The starting design is an 87-residue helical minibinder that lies against a largely helical surface of its target, glutamate-5-semialdehyde dehydrogenase from Pseudomonadota. The target sequence used may represent a single domain of the enzyme.

Target sequence: MQNQKLIAEENLNVIANEATKGINEILITPLTADQTNQVSEIIQKAVIKAMLQGQHSAVDAALDCPEADQDIAHKIATAIRHKNDALIANLSSLR

Starting design: SNFLYYMAFKKNLAKELIKLAYLLVNGSDDFSEEEVEDFDFDAILAADDEEFEVDEDDLENDDNFIKSMAKATTVIGKKLLKIFLKQ

Backbone model:
Amino acid sequence: MQNQKLIAEENLNVIANEATKGINEILITPLTADQTNQVSEIIQKAVIKAMLQGQHSAVDAALDCPEADQDIAHKIATAIRHKNDALIANLSSLR
Amino acid sequence: SNFLYYMAFKKNLAKELIKLAYLLVNGSDDFSEEEVEDFDFDAILAADDEEFEVDEDDLENDDNFIKSMAKATTVIGKKLLKIFLKQ
Repeated sequence: MQNQKLIAEENLNVIANEATKGINEILITPLTADQTNQVSEIIQKAVIKAMLQGQHSAVDAALDCPEADQDIAHKIATAIRHKNDALIANLSSLR
Repeated sequence: SNFLYYMAFKKNLAKELIKLAYLLVNGSDDFSEEEVEDFDFDAILAADDEEFEVDEDDLENDDNFIKSMAKATTVIGKKLLKIFLKQ
């Protein structure tokens, strides 16, 4: 558990830091340290929001599939929700 | 099921990064949510991104899935910011 939490924290920070680094490479005037931290934080929140929106979109697609058996479709939707909620909880616990 | 989720994640992440690009270009929070919804996400996601290919085996393992998300965020963020910051 400790190792998974540390890995999740690093991955979220890695995502935000790499994107912020790309921003600074493009800008004529680099961001200040405070601006860099704010942008990194916004990107982390954007990733979490995208994961939640991706979950909703994937669940809707599974439940709306006309070729799918409805019992199987509901099981797939439940699995997507549980896995995604667990990932977000681990990533979000450290902000 | 992870692949479908990942594709939806990429699209929604692009929406959020467009909002960030508007903030950085305009220097304010004054942006239109409606303009973001009209943006051509399919064109951005289809752009040349050979570094961006996703292996289905990578999607099945949680550590590999998170690593793939990190790559997606970086590539999408750079592409979107280049488009909006080149004005």

Two binder helices form the interface. Helix 1 runs from Tyr5, beside target Met51 and Gly54, to Leu24, on target Ile23. Helix 5 runs from Asp62, which forms a salt bridge with target Lys83, past target Ile15 to Leu85, on target Ile26 and Leu27. All structures and effects on binding described here are computed, reflecting a model's assessment of the interface, and none is measured. Every mutation is in the binder, and each mutant is built from and compared with the best design so far.

With tryptophan in place of Thr73, the first mutant comes out far behind in the prediction. Thr73 sits in helix 5 against target Ile15, whereas the mutant cannot be placed reliably on the target. The indole ring is probably too large for the space that threonine occupies. The starting design is retained.

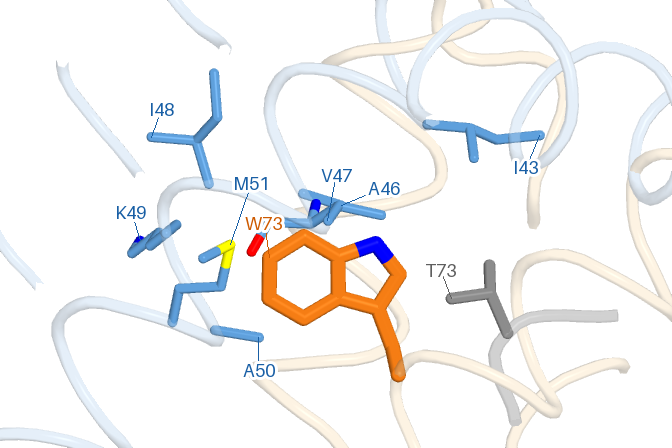
Tryptophan (orange) in place of Thr73 (gray), overlaid on the earlier pose, with target residues Ile43, Val47 and Met51 among those in blue. The close-ups each come from a single predicted structure, whose polar contacts are dashed; the text counts only contacts that most of the models share.

Phenylalanine in place of Tyr5 comes out ahead in the prediction. The ring, early in helix 1, still meets target Met51, Gly54, Gln55 and Asn84, but the hydrogen bond to Asn84 is gone. Binder Leu13 and Leu17 now reach target Ala46, and binder Glu16 hydrogen-bonds to target Gln53. The hydroxyl may have cost more to bury than its bond repaid. This mutant becomes the best design so far.

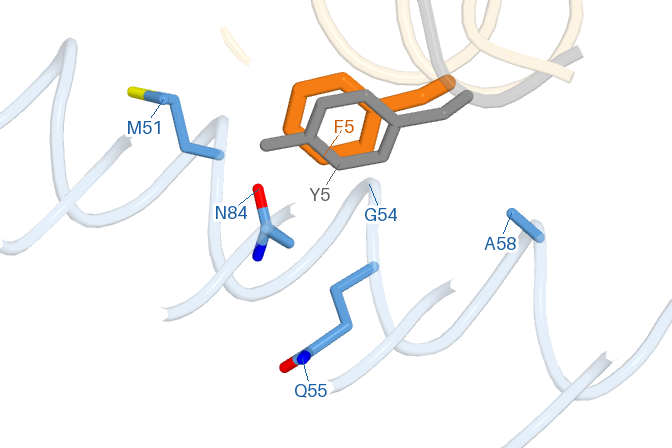
Phenylalanine in place of Tyr5, beside target Met51, Gly54, Gln55 and Asn84.

Glycine in place of Asn2, together with asparagine in place of Phe5, puts the next mutant far behind in the prediction. Asn2 only grazes target Lys83, while Phe5 is well engaged, and without them no dependable binding arrangement emerges. Loss of the ring is a plausible cause, although glycine could also loosen the start of helix 1.

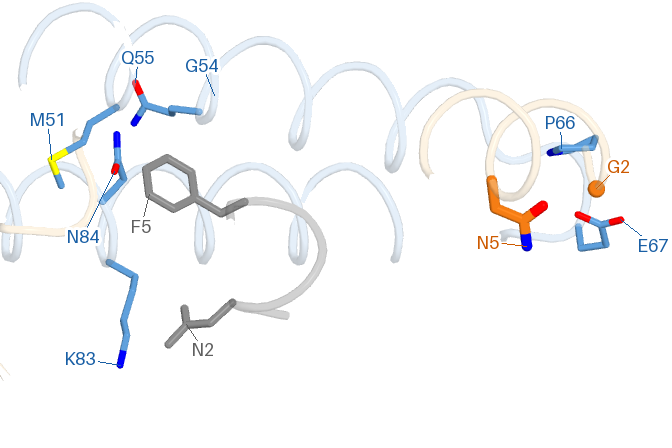
Glycine in place of Asn2 and asparagine in place of Phe5, overlaid on the earlier pose near target Met51, Lys83 and Asn84.

Methionine in place of Leu85 leaves the prediction essentially unchanged. In the best design so far, this leucine near the end of helix 5 only brushes target Ile26. The longer methionine rests on target Ile26 and Ile28, but this contact at the edge of the interface seems to add little, and leucine stays.

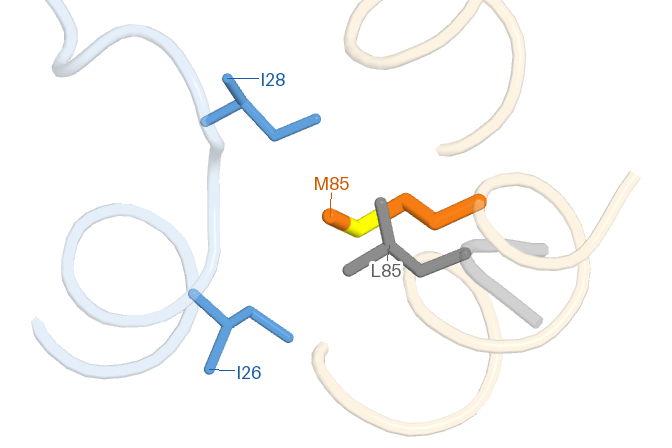
Methionine in place of Leu85, with target Ile26 and Ile28.

A mutant with phenylalanine in place of Ala8 and leucine in place of Gly77 comes out ahead in the prediction. On helix 1, Ala8 touches only target Gly54, whereas the ring also covers target Ser57, Ala58 and Ala61, small residues that leave room for it. On helix 5, Gly77 has no lasting contact, whereas leucine reaches target Ile23 and Ile43. Both appear to fill vacant space with nonpolar surface, though their shares cannot be separated here. Both are carried forward.

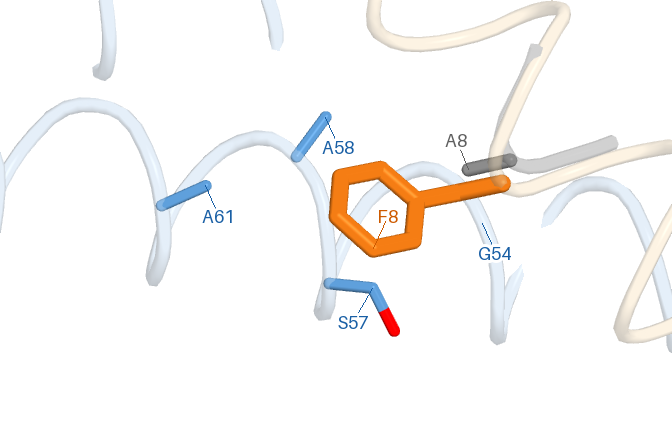
Phenylalanine in place of Ala8, with target Gly54, Ser57, Ala58 and Ala61.

Isoleucine in place of Asn2 and leucine in place of Met69 come out level with the best design so far. Position 2 trades its contact with target Lys83 for glancing ones with target Ile80, Lys83 and Asn84. In helix 5, Leu69 keeps methionine's contact with target Met51 and adds target Ile15, as suits a similar nonpolar side chain. Neither mutation is kept.

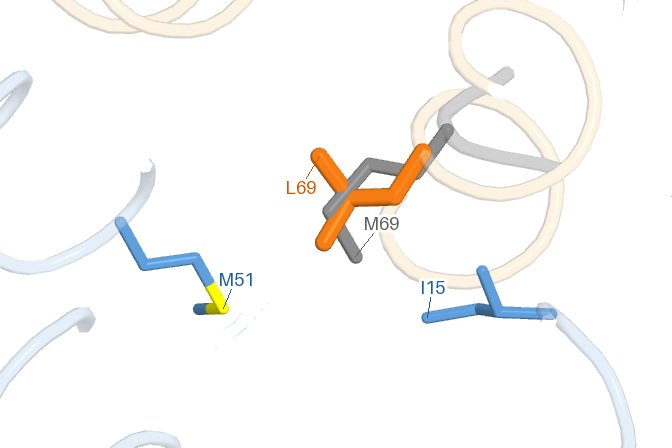
Leucine in place of Met69, near target Ile15 and Met51.

With tryptophan in place of Leu4 and histidine in place of Phe9, the prediction hardly moves. Leu4 touches target Ala58, but tryptophan finds no steady partner. Phe9 lies on target Val47, Ala50 and Met51, while histidine meets target Met51 and Gly54 and hydrogen-bonds to target Asn84. Binder Phe5 shifts toward target Ile80. Gains and losses may cancel, and the pair is set aside.

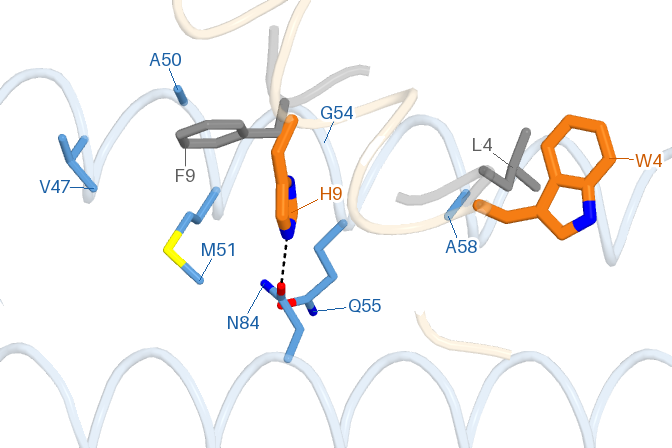
Tryptophan in place of Leu4 and histidine in place of Phe9, with target Met51, Gly54, Ala58 and Asn84.

Valine in place of Phe8, combined with isoleucine in place of Leu13, comes out about even in the prediction. Valine retains only target Gly54 from the ring's patch, while isoleucine keeps leucine's contacts with target Ala46, Val47 and Ala50. Binder Asn12 gains a hydrogen bond to the backbone of target Ala50. The contacts do not clearly explain why the lost coverage is tolerated. Phe8 and Leu13 remain.

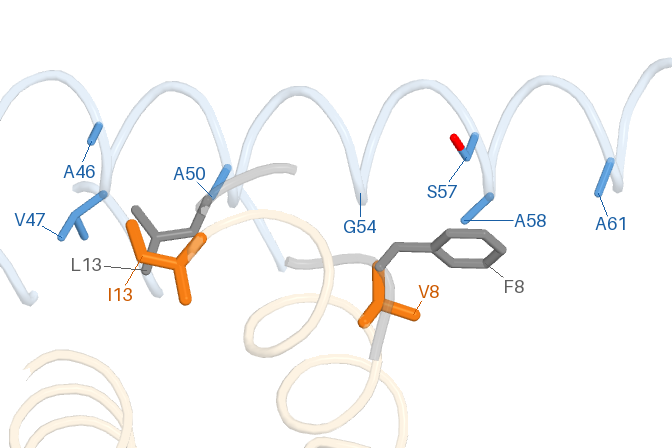
Valine in place of Phe8 and isoleucine in place of Leu13, with target Val47, Ala50, Gly54 and Ala58.

Isoleucine in place of Leu4 makes no appreciable difference to the prediction. Either isomer rests on target Ala58, so the position of the branch seems unimportant, and leucine is retained.

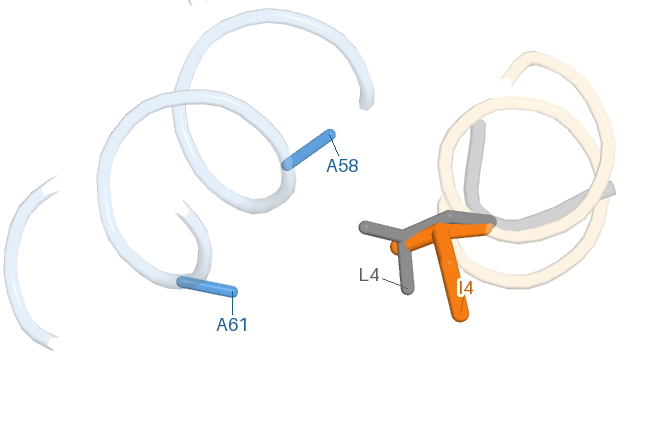
Isoleucine in place of Leu4, near target Ala58 and Ala61.

Glutamine in place of Leu81 comes out behind in the prediction. This helix 5 position touches target Ile23 and Ile26 both before and after, but binder Thr74 loses target Ala19 and binder Lys82 loses target Ile26. A polar amide is probably a poor match for two isoleucine side chains, which offer it no hydrogen bonds.

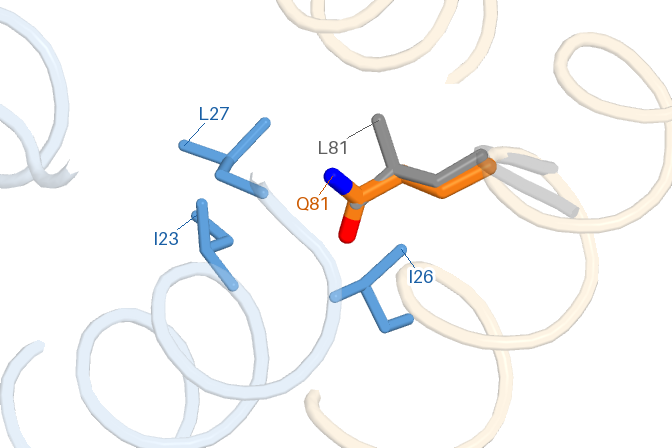
Glutamine in place of Leu81, with target Ile23, Ile26 and Leu27.

Tyrosine in place of Asn12 and phenylalanine in place of Lys82 together finish level in the prediction. Tyrosine keeps asparagine's contacts with target Ala50 and Gln53, extends to target Gly54 and hydrogen-bonds to target Ser57. Phenylalanine lies on target Ile26, as lysine does. The larger footprint brings no evident benefit, and neither is adopted.

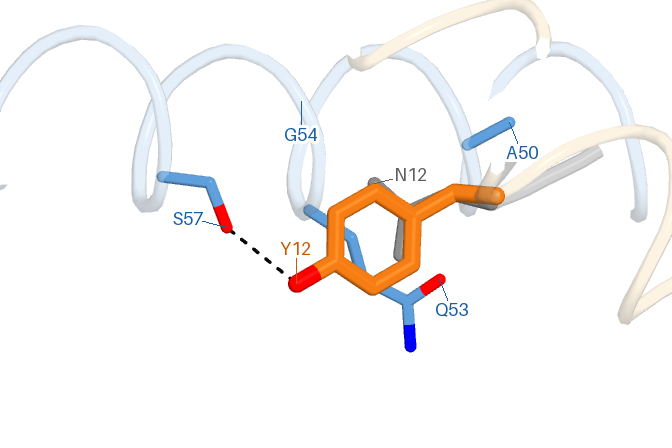
Tyrosine in place of Asn12, with target Ala50, Gln53, Gly54 and Ser57.

Arginine in place of Lys71 comes out neither ahead nor behind. The lysine, in helix 5, only skims target Glu18, and arginine makes no persistent contact. Exchanging one positive side chain for another apparently matters little at so loosely engaged a position.

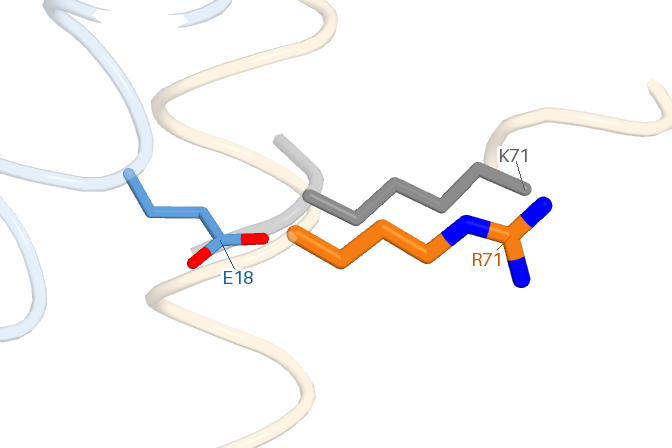
Arginine in place of Lys71, near target Glu18.

With phenylalanine in place of Ala70, predicted binding stays about the same. Alanine touches target Ile15, and the ring adds target Asn11 and Val14, while binder Ile66 loses target Asn11. The site appears to accommodate bulk without rewarding it, so alanine stays.

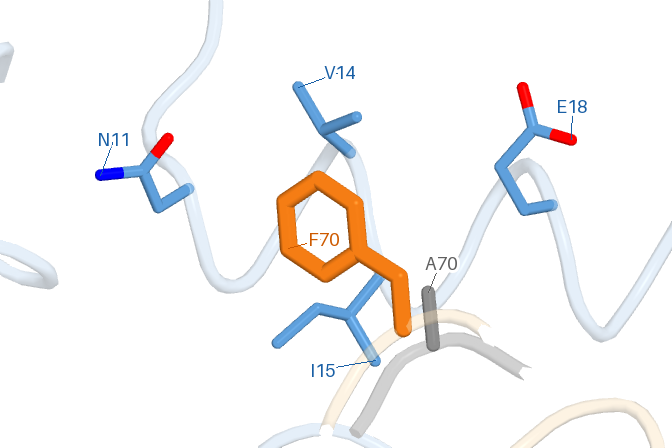
Phenylalanine in place of Ala70, with target Asn11, Val14 and Ile15.

Valine in place of Leu4 is on a par with the best design so far. The shorter side chain still reaches target Ala58. Along with the other mutants at this position, it suggests that little depends on the shape of residue 4.

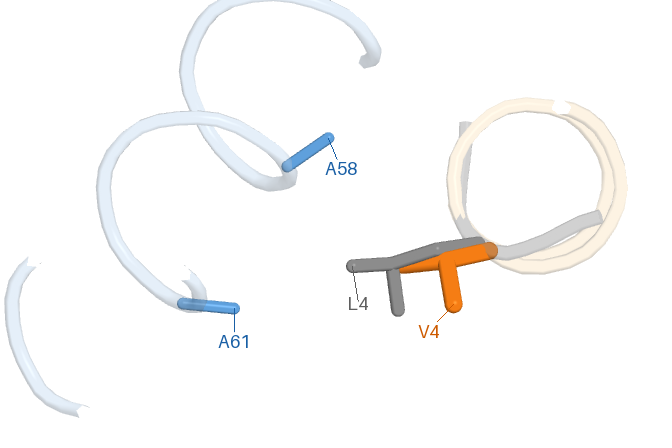
Valine in place of Leu4, near target Ala58 and Ala61.

Valine in place of Leu17 leaves the prediction much as it was. Leucine, in helix 1, lies against target Ile43 and Ala46, whereas valine scarcely reaches the latter. Neighbouring binder leucines may cover this stretch well enough. Leu17 is retained.

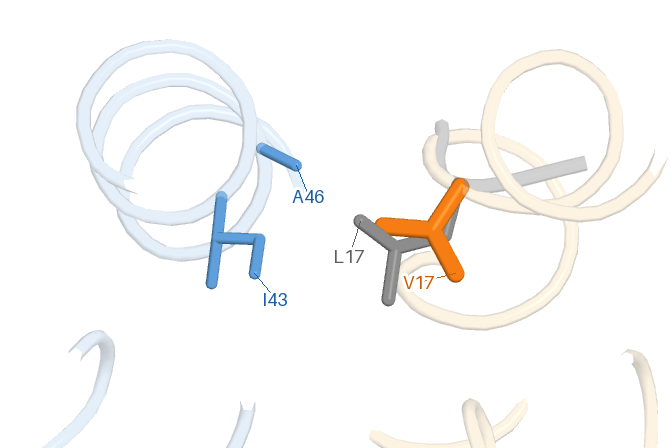
Valine in place of Leu17, with target Ile43 and Ala46.

The mutant with glutamine in place of Leu24 comes out far behind in the prediction. Leu24, late in helix 1, rests on target Ile23, and the mutant has no trustworthy placement on the target. A polar group probably disrupts this nonpolar corner, although an effect on the binder's own fold cannot be excluded.

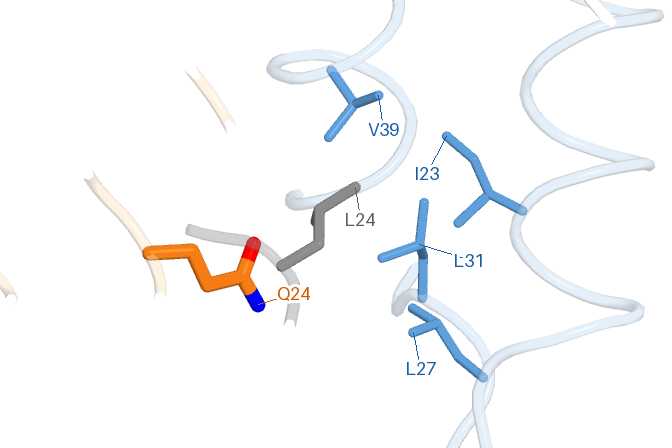
Glutamine in place of Leu24, overlaid on the earlier pose with target Ile23, Leu27, Leu31 and Val39.

Alanine in place of Phe8, paired with phenylalanine in place of Met69, falls behind in the prediction. Alanine gives up target Ser57, Ala58 and Ala61 and keeps only faint contact with target Gly54. Phe69 meets target Met51 as methionine does. Binder Leu4 also leaves target Ala58, and the salt bridge from binder Asp62 to target Lys83 is lost. The uncovered patch, the stiffer side chain at position 69, or both could be responsible.

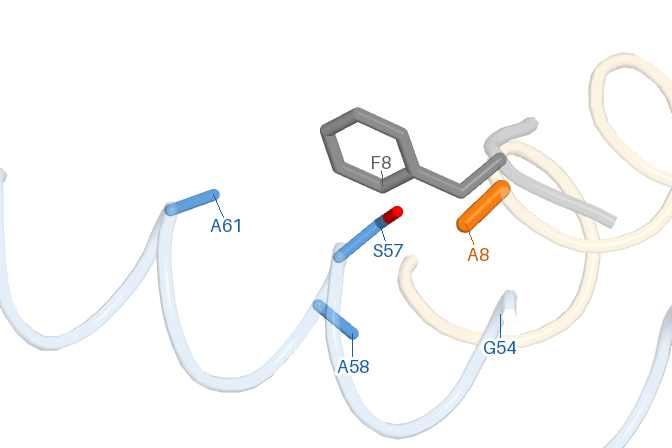
Alanine in place of Phe8, with target Gly54, Ser57, Ala58 and Ala61.

Leucine in place of Asn2 comes out ahead in the prediction. Both residues touch target Lys83, but leucine may better suit the hydrocarbon stem of that lysine, which now also contacts binder Phe65 and hydrogen-bonds to the backbone of binder Leu59. Binder Phe5 exchanges target Met51 for Ile80. Isoleucine here brought no gain alongside Leu69, so shape may matter as well as hydrophobicity. Leu2 joins the best design so far.

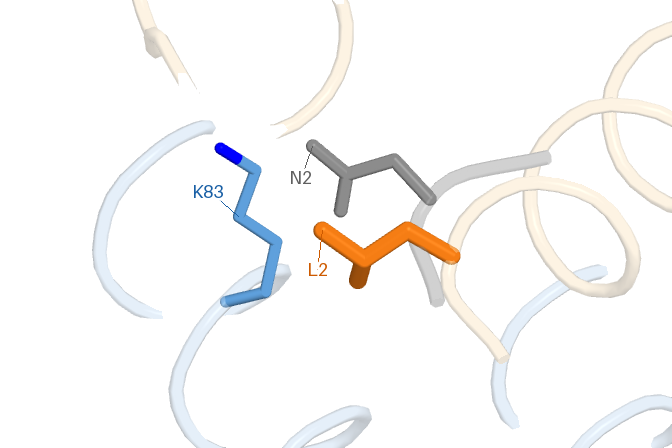
Leucine in place of Asn2, beside target Lys83.

Valine in place of Phe8, this time alone, comes out behind in the prediction. Contact again shrinks to target Gly54, leaving target Ser57, Ala58 and Ala61 uncovered. This supports a contribution from the ring, but apparently one that depends on context, since the same mutation came out level in a binder carrying Asn2 and Ile13. Phe8 is kept.

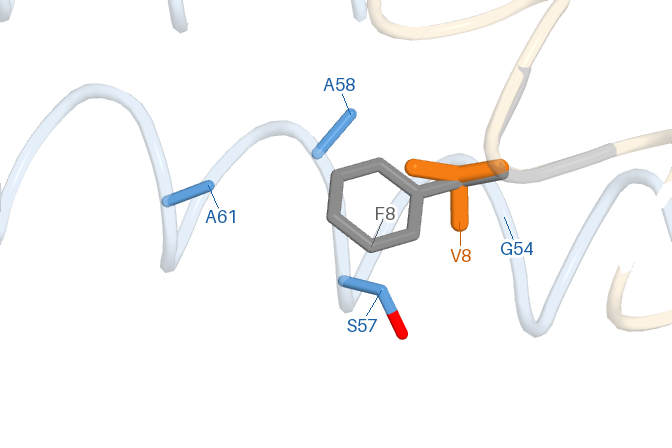
Valine in place of Phe8, with target Gly54, Ser57, Ala58 and Ala61.

The best design overall carries leucine in place of Asn2, phenylalanine in place of both Tyr5 and Ala8, and leucine in place of Gly77. It comes out far ahead of the starting design in the prediction, and its interface is modelled with confidence.

Final design: SLFLFYMFFKKNLAKELIKLAYLLVNGSDDFSEEEVEDFDFDAILAADDEEFEVDEDDLENDDNFIKSMAKATTVILKKLLKIFLKQ

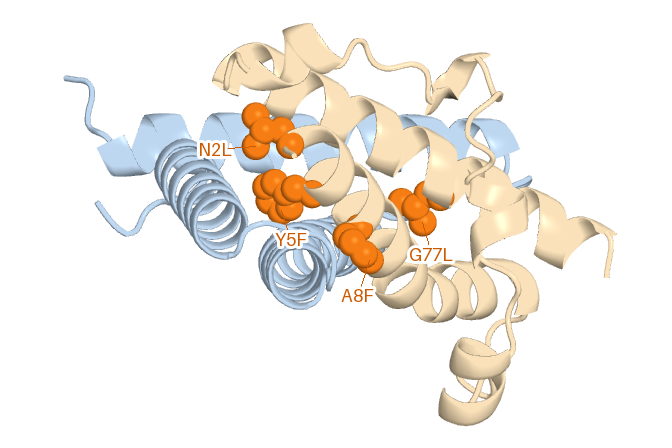
The final complex, with the target in pale blue, the binder in pale orange and side chains that differ from the start as orange spheres.

Against this target, the predictions favor a largely nonpolar face spread over two binder helices. At one end, they favor Leu2 against target Lys83, Phe5 near target Gly54, Ile80 and Asn84, and Phe8 over the small target residues from Gly54 to Ala61. At the other, they favor leucines at binder positions 24, 77 and 81 around target Ile23, although Leu77 is never tested alone. Between these ends, binder Phe9, Leu13 and Leu20 follow the target helix from Met51 back to Val39. Salt bridges join binder Glu16, Asp62 and Lys78 to target Lys49, Lys83 and Glu25, respectively, but no mutant probes them directly.

Binder positions 4, 17, 70, 71 and 85 tolerate the single mutations tried, and extra peripheral contact does not by itself improve predicted binding. The predictions weigh most heavily against tryptophan at position 73, glutamine at 24, and the pairing of glycine at 2 with asparagine at 5. They also disfavor glutamine at 81 and, in the final design, shrinking the ring at position 8 to valine.